An arginine juts from a helix at the heart of the binding site on Csm2, a CRISPR system Cms protein from a Candidatus Lokiarchaeota archaeon. More arginines and lysines surround it, interspersed with aromatic rings. An 84-residue minibinder meets this surface with its second and third helices. All structures and binding outcomes here come from computation, not measurement.

Target sequence: MARNEYKVHQKVKDNTDDLLEGNGRLIVDVSEDIGKQTSGRYGVTTNQIRRIFGDLKRYQYREFDPDKIQLIRPKLAYTFSRHNRYQGIDLLLGTIDYLIDKVKTGDQFTNIVNLFESILAYHKKYGGK

Starting binder: NRRIRRMLRRIRRYLRRQLRAARRKGIRLSDEVMDYIKDTLEDVEEFGYDAINNPEEADILEEEFEAAVDDFVELIEDAFEEAQ

The arginine is the target's Arg50. Each variant is built from the baseline, the best design so far, and compared with it.

## Ala68 to Gly

The binder's Ala68, in helix 3, only grazes target Asn47 and Arg50. Compared with the baseline, the glycine variant shows a large gain in predicted affinity. Gly68 makes equally little contact, but binder Glu46 gains a hydrogen bond to target Tyr78, and binder Asp50 a salt bridge to target Arg58. Removing the methyl group may let the helices settle differently. This variant becomes the baseline.

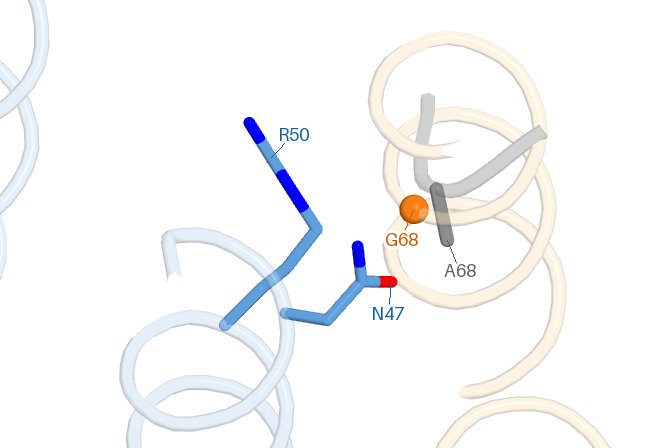
Ala68 to Gly beside Asn47 and Arg50, with the old side chain gray, the new one orange and target residues blue. Only one of the repeated predictions is pictured each time, with dashes for its possible hydrogen bonds; the description keeps to bonds found in a majority of the models.

## Phe47 to Met, Glu57 to Met, Glu63 to Ala

Binder Phe47 rests on target Arg51, while Glu57 forms salt bridges with target Arg58 and Arg62, and Glu63 with target Lys57. For predicted binding, the combination is detrimental. Met47 shifts to target Asn47 and Arg50, Met57 lies against target Lys57, Arg58 and Tyr61, and Ala63 has no stable contact. The lost charge pairs are a plausible cause, though no single edit can be blamed.

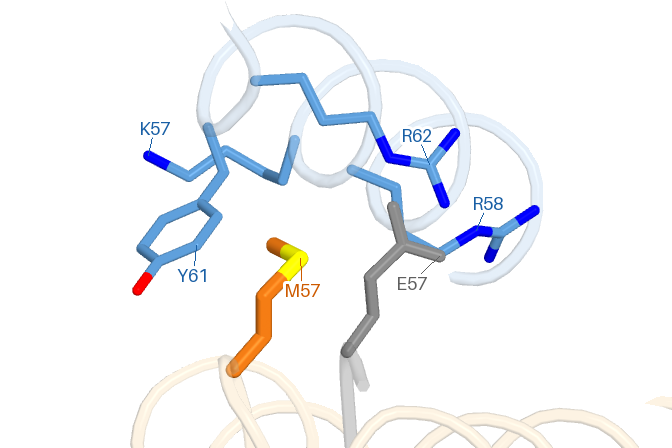
Glu57 to Met with target Lys57, Arg58, Tyr61 and Arg62.

## Ala67 to Ile

Binder Ala67 sits against target Arg50. With isoleucine, the modelled hold on the target loosens. Ile67 touches the same arginine, but the binder's salt bridges from Asp50 to target Arg58 and from Glu63 to target Lys57 disappear. The branched side chain may nudge the helix out of position.

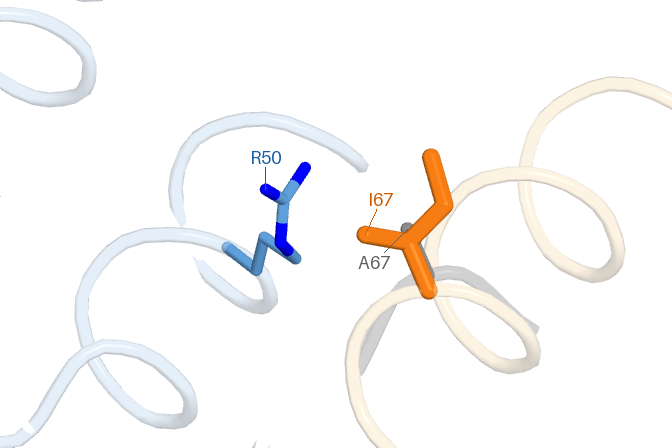
Ala67 to Ile with target Arg50.

## Glu46 to Asn

Glu46, in the binder's helix 2, hydrogen-bonds to target Tyr78 and pairs with target Arg82. The asparagine variant is predicted to bind far less tightly than the baseline. Asn46 loses both interactions and only brushes target Arg51 and Arg82. Shorter and uncharged, it probably lacks both the reach and the attraction needed here.

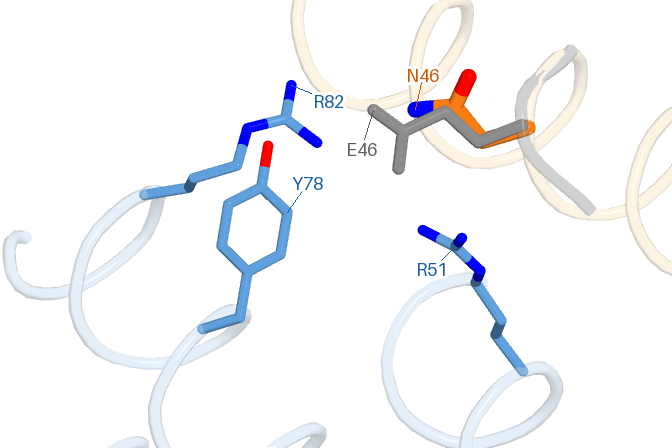
Glu46 to Asn with target Arg51, Tyr78 and Arg82.

## Glu57 to Gln

Binder Glu57 lies against target Arg58 and pairs with both it and Arg62. The glutamine variant is expected to show weaker binding than the baseline. Gln57 still touches Arg58 and hydrogen-bonds to it, but both salt bridges are gone. Because the two side chains are so similar in shape, charge is the likely difference.

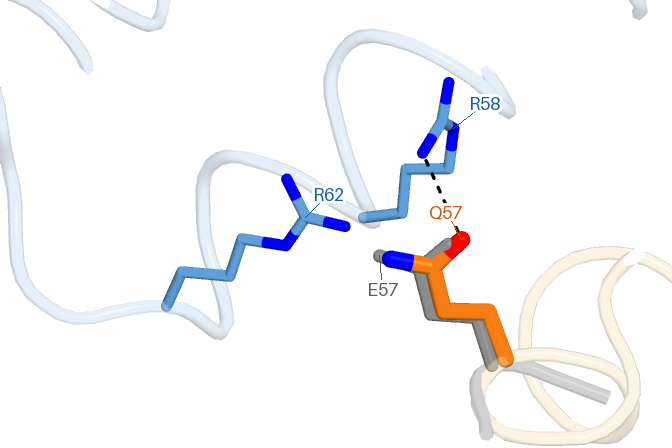
Glu57 to Gln with target Arg58 and Arg62.

## Ile60 to Thr

Binder Ile60 packs against target Lys57 and Tyr61. Relative to the baseline, the threonine variant shows a large loss of computed affinity. Thr60 keeps both neighbours, so its contacts alone do not explain the drop. Its hydroxyl may be poorly suited to lying between an aromatic ring and the hydrocarbon stem of a lysine.

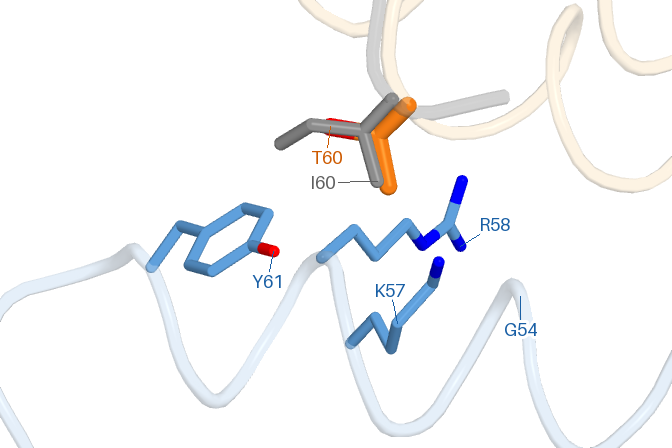
Ile60 to Thr with target Gly54, Lys57, Arg58 and Tyr61.

## Glu64 to Val

Binder Glu64 covers target Arg50, Phe53, Gly54 and Lys57, forming salt bridges with the two basic residues. As far as predicted binding goes, valine is about neutral. Val64 gives up both bridges but still packs against Arg50 and Phe53, suggesting that nonpolar contact can compensate. The baseline keeps glutamate.

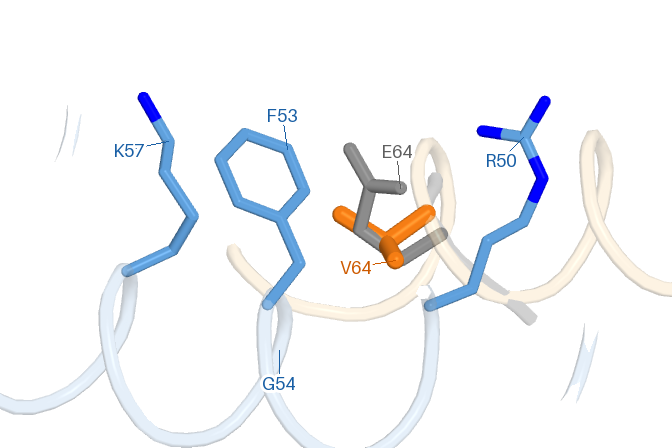
Glu64 to Val with target Arg50, Phe53, Gly54 and Lys57.

## Glu57 to Lys

This edit reverses the charge of binder Glu57, the partner of target Arg58 and Arg62. The predicted hold on the target loosens sharply. No reliable bound arrangement emerges, so new contacts cannot be described. Repulsion between the lysine and the two arginines is the likely cause.

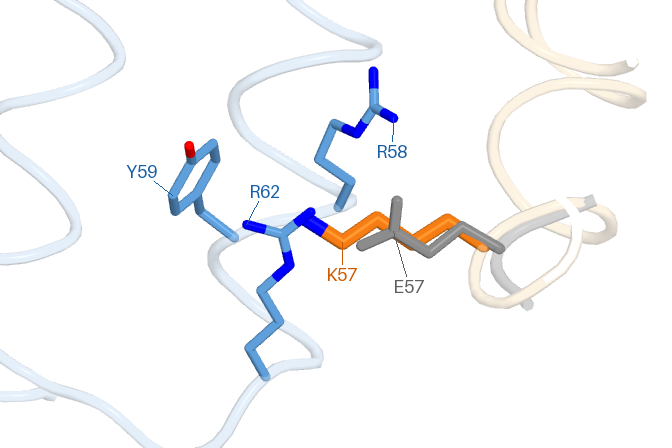
Glu57 to Lys, laid onto the earlier design's pose, with target Arg58, Tyr59 and Arg62.

## Ile60 to Met

Binder Ile60 leans on target Lys57 and Tyr61. The complex with the methionine variant is modelled as less tight than the baseline. Met60 keeps these contacts and also reaches target Arg58, which loses its contacts with binder Asn54 and Leu61. A long, flexible chain may displace useful neighbours where a compact one fits.

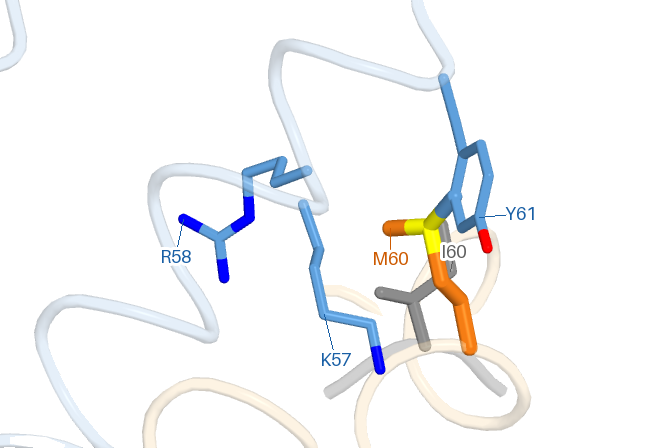
Ile60 to Met with target Lys57, Arg58 and Tyr61.

## Phe72 to Trp

Binder Phe72 makes only glancing contact with target Asn47. The tryptophan variant is expected to bind more weakly than the baseline. Trp72 finds no lasting partner on the target, and binder Glu63 loses its bridge to target Lys57. The contacts offer little explanation, though the larger ring might disturb the binder's own packing.

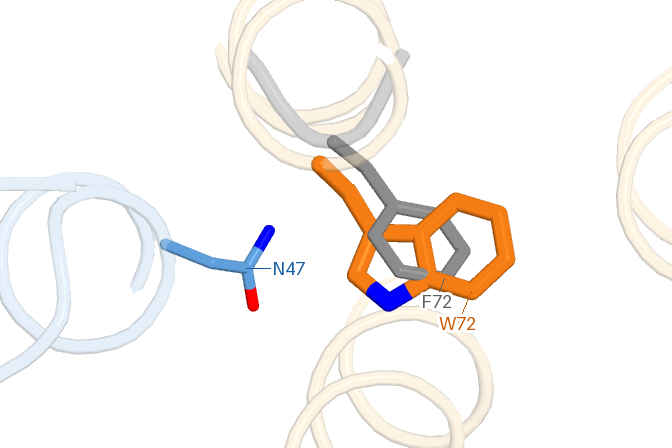
Phe72 to Trp with target Asn47.

## Ala67 to Asp

Binder Ala67 abuts target Arg50. Against the baseline, the aspartate variant shows essentially no change in predicted affinity. Asp67 keeps the contact and adds a salt bridge to Arg50. That arginine already has acidic partners on the binder, so another may add little. Alanine is retained.

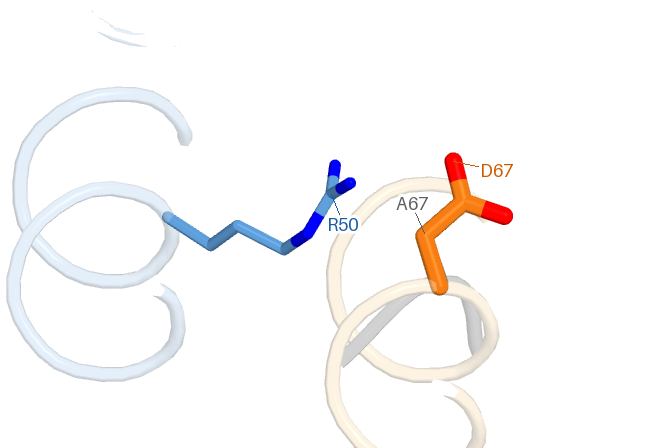
Ala67 to Asp with target Arg50.

## Glu64 to Met

Binder Glu64 spans target Phe53 and Gly54 while pairing with target Arg50 and Lys57. For computed binding, methionine is detrimental. Met64 touches only Phe53 and Gly54. Like valine it forfeits the salt bridges, but it also loses contact with Arg50, which may explain the different outcomes.

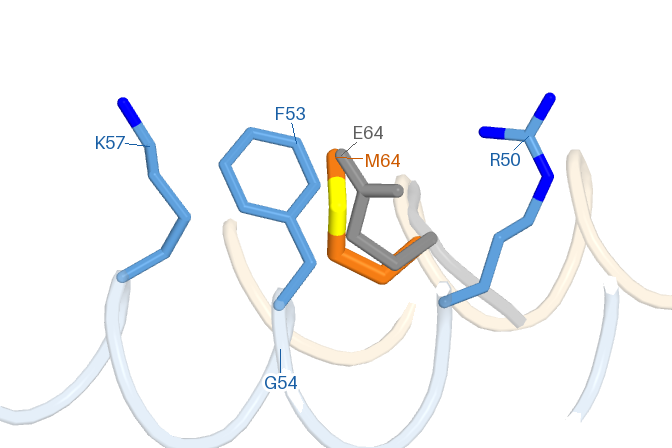
Glu64 to Met with target Arg50, Phe53, Gly54 and Lys57.

## Tyr36 to Arg

Tyr36, in the binder's helix 2, hydrogen-bonds to the backbone of target Tyr42 and Gly43 and packs against target Tyr42, Thr45 and Tyr86. With arginine, the predicted hold tightens. Arg36 retains only the Gly43 bond and the Thr45 contact, while binder Asp39, Glu46 and Asp78 gain packing against target His83, Tyr78 and Lys129, respectively. The benefit may therefore be indirect. This variant becomes the baseline.

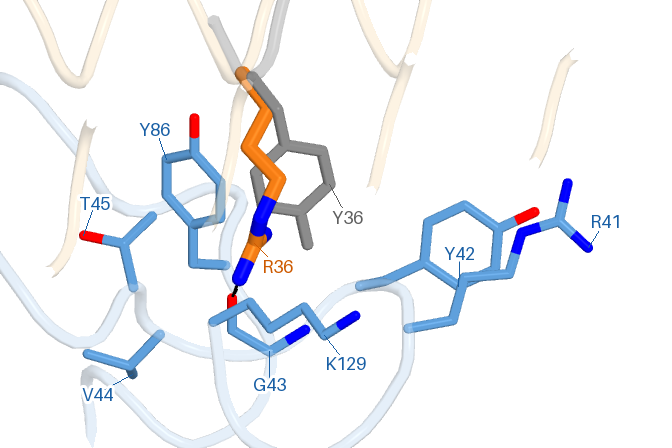
Tyr36 to Arg with target Arg41, Tyr42, Gly43, Val44, Thr45, Tyr86 and Lys129.

## Phe47 to Ser, Leu61 to Gln, Glu64 to Pro

Binder Phe47 and Leu61 rest on target Arg51 and Arg58, respectively, and Glu64 bridges target Arg50 and Lys57. The triple variant is predicted to bind much less tightly than the baseline. Ser47 and Pro64 scarcely reach the target, and Gln61 trades packing for a hydrogen bond to Arg58. Lost packing, lost charge and a proline within a helix could all contribute, but their effects cannot be separated.

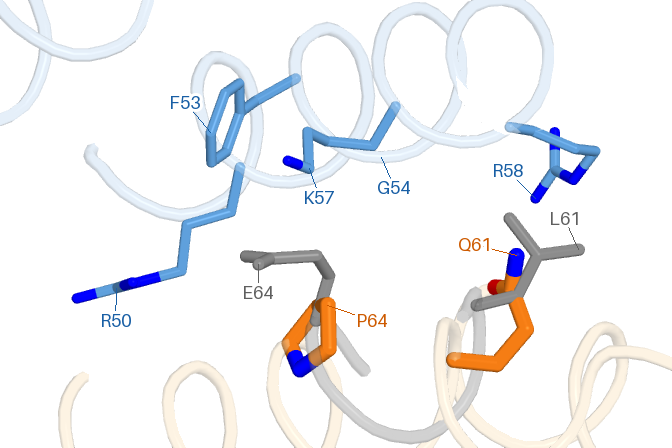
Glu64 to Pro and Leu61 to Gln with target Arg50, Phe53, Gly54, Lys57 and Arg58.

## Gly68 to Ala

This edit restores the starting residue at binder position 68, where glycine skims target Asn47 and Arg50. The variant is expected to show far weaker binding than the baseline. Ala68 adds no substantial contact, while binder Glu32 loses target Arg41 and binder Asp43 loses target His83. Glycine is thus preferred in two backgrounds, probably because even a methyl group alters how the binder seats.

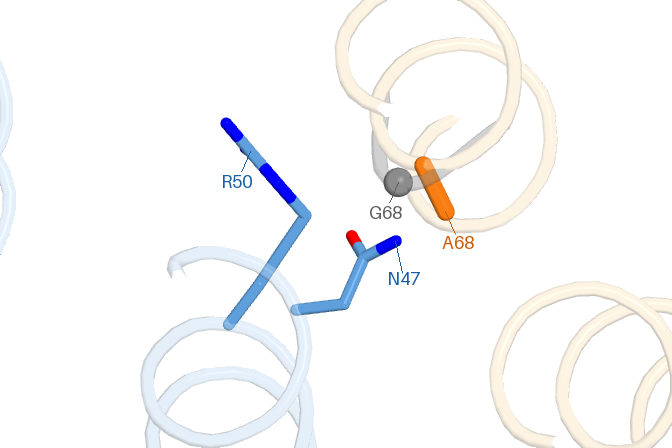
Gly68 to Ala with target Asn47 and Arg50.

## Glu57 to Asp, Ile60 to Val, Asp78 to Asn

Binder Glu57 pairs with target Arg58 and Arg62, Ile60 touches target Lys57, Arg58 and Tyr61, and Asp78 pairs with target Lys129. Compared with the baseline, this variant gains predicted affinity. Asp57 keeps both salt bridges, Val60 stays on Lys57 and Tyr61, and Asn78 touches Lys129 without a charge pair. The backbone of binder Gly68 now hydrogen-bonds to target Asn47. Shorter side chains may allow a closer fit, although no edit can be credited alone. All three enter the baseline.

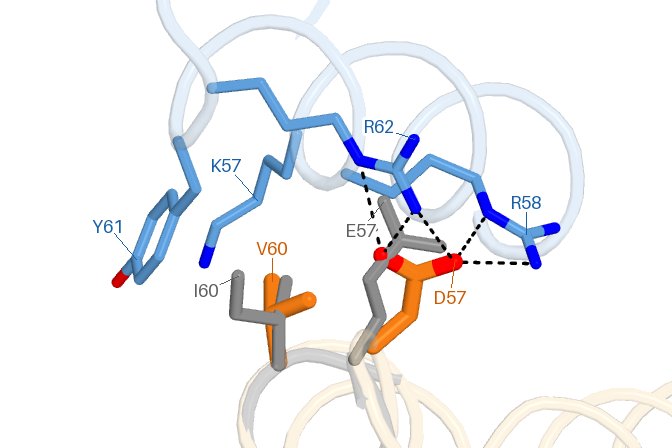
Ile60 to Val and Glu57 to Asp with target Lys57, Arg58, Tyr61 and Arg62.

## Glu64 to Ala

Binder Glu64 still pairs with target Arg50 and Lys57 and covers target Phe53 and Gly54. For predicted binding, alanine is strongly detrimental. Ala64 only brushes Arg50 and Gly54, and the bond from binder Gly68 to target Asn47 disappears. Alanine apparently offers neither glutamate's charge nor valine's compensating bulk.

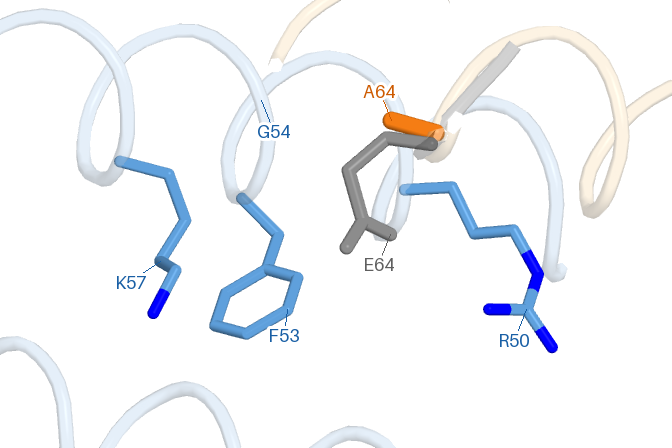
Glu64 to Ala with target Arg50, Phe53, Gly54 and Lys57.

## What the target favors

The best design carries Arg36, Asp57, Val60, Gly68 and Asn78. Its modelled interface is confident, and it is predicted to bind far better than the starting binder.

Final binder: NRRIRRMLRRIRRYLRRQLRAARRKGIRLSDEVMDRIKDTLEDVEEFGYDAINNPEDADVLEEEFEAGVDDFVELIENAFEEAQ

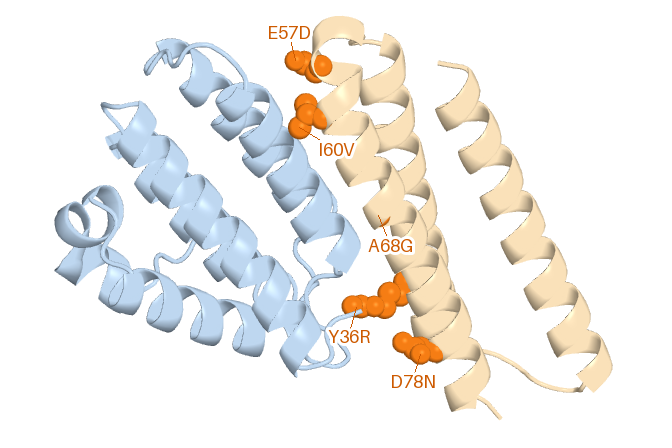
The final complex, with the target pale blue, the binder pale orange and side chains that differ from the start as orange spheres.

The predictions favor acidic side chains placed against the target's arginines: glutamate at binder position 46, reaching target Tyr78 and Arg82, and glutamate or aspartate at 57, facing target Arg58 and Arg62. Binder position 64 seems to need contact with both target Arg50 and Phe53, which glutamate supplies and valine can roughly match. Binder acids at 39, 43, 50 and 71 add further salt bridges, though their importance is untested.

Between these charges, the predictions favor a close fit, with glycine at binder position 68, alanine or aspartate at 67, and a compact, branched, nonpolar residue at 60 against target Tyr61. Arginine suits binder position 36, beside the target's Gly43 loop. They disfavor removing the negative charge at binder position 46 or 57, reversing it at 57, placing threonine or methionine at 60 or alanine or methionine at 64, and adding nonpolar bulk at 67, 68 or 72.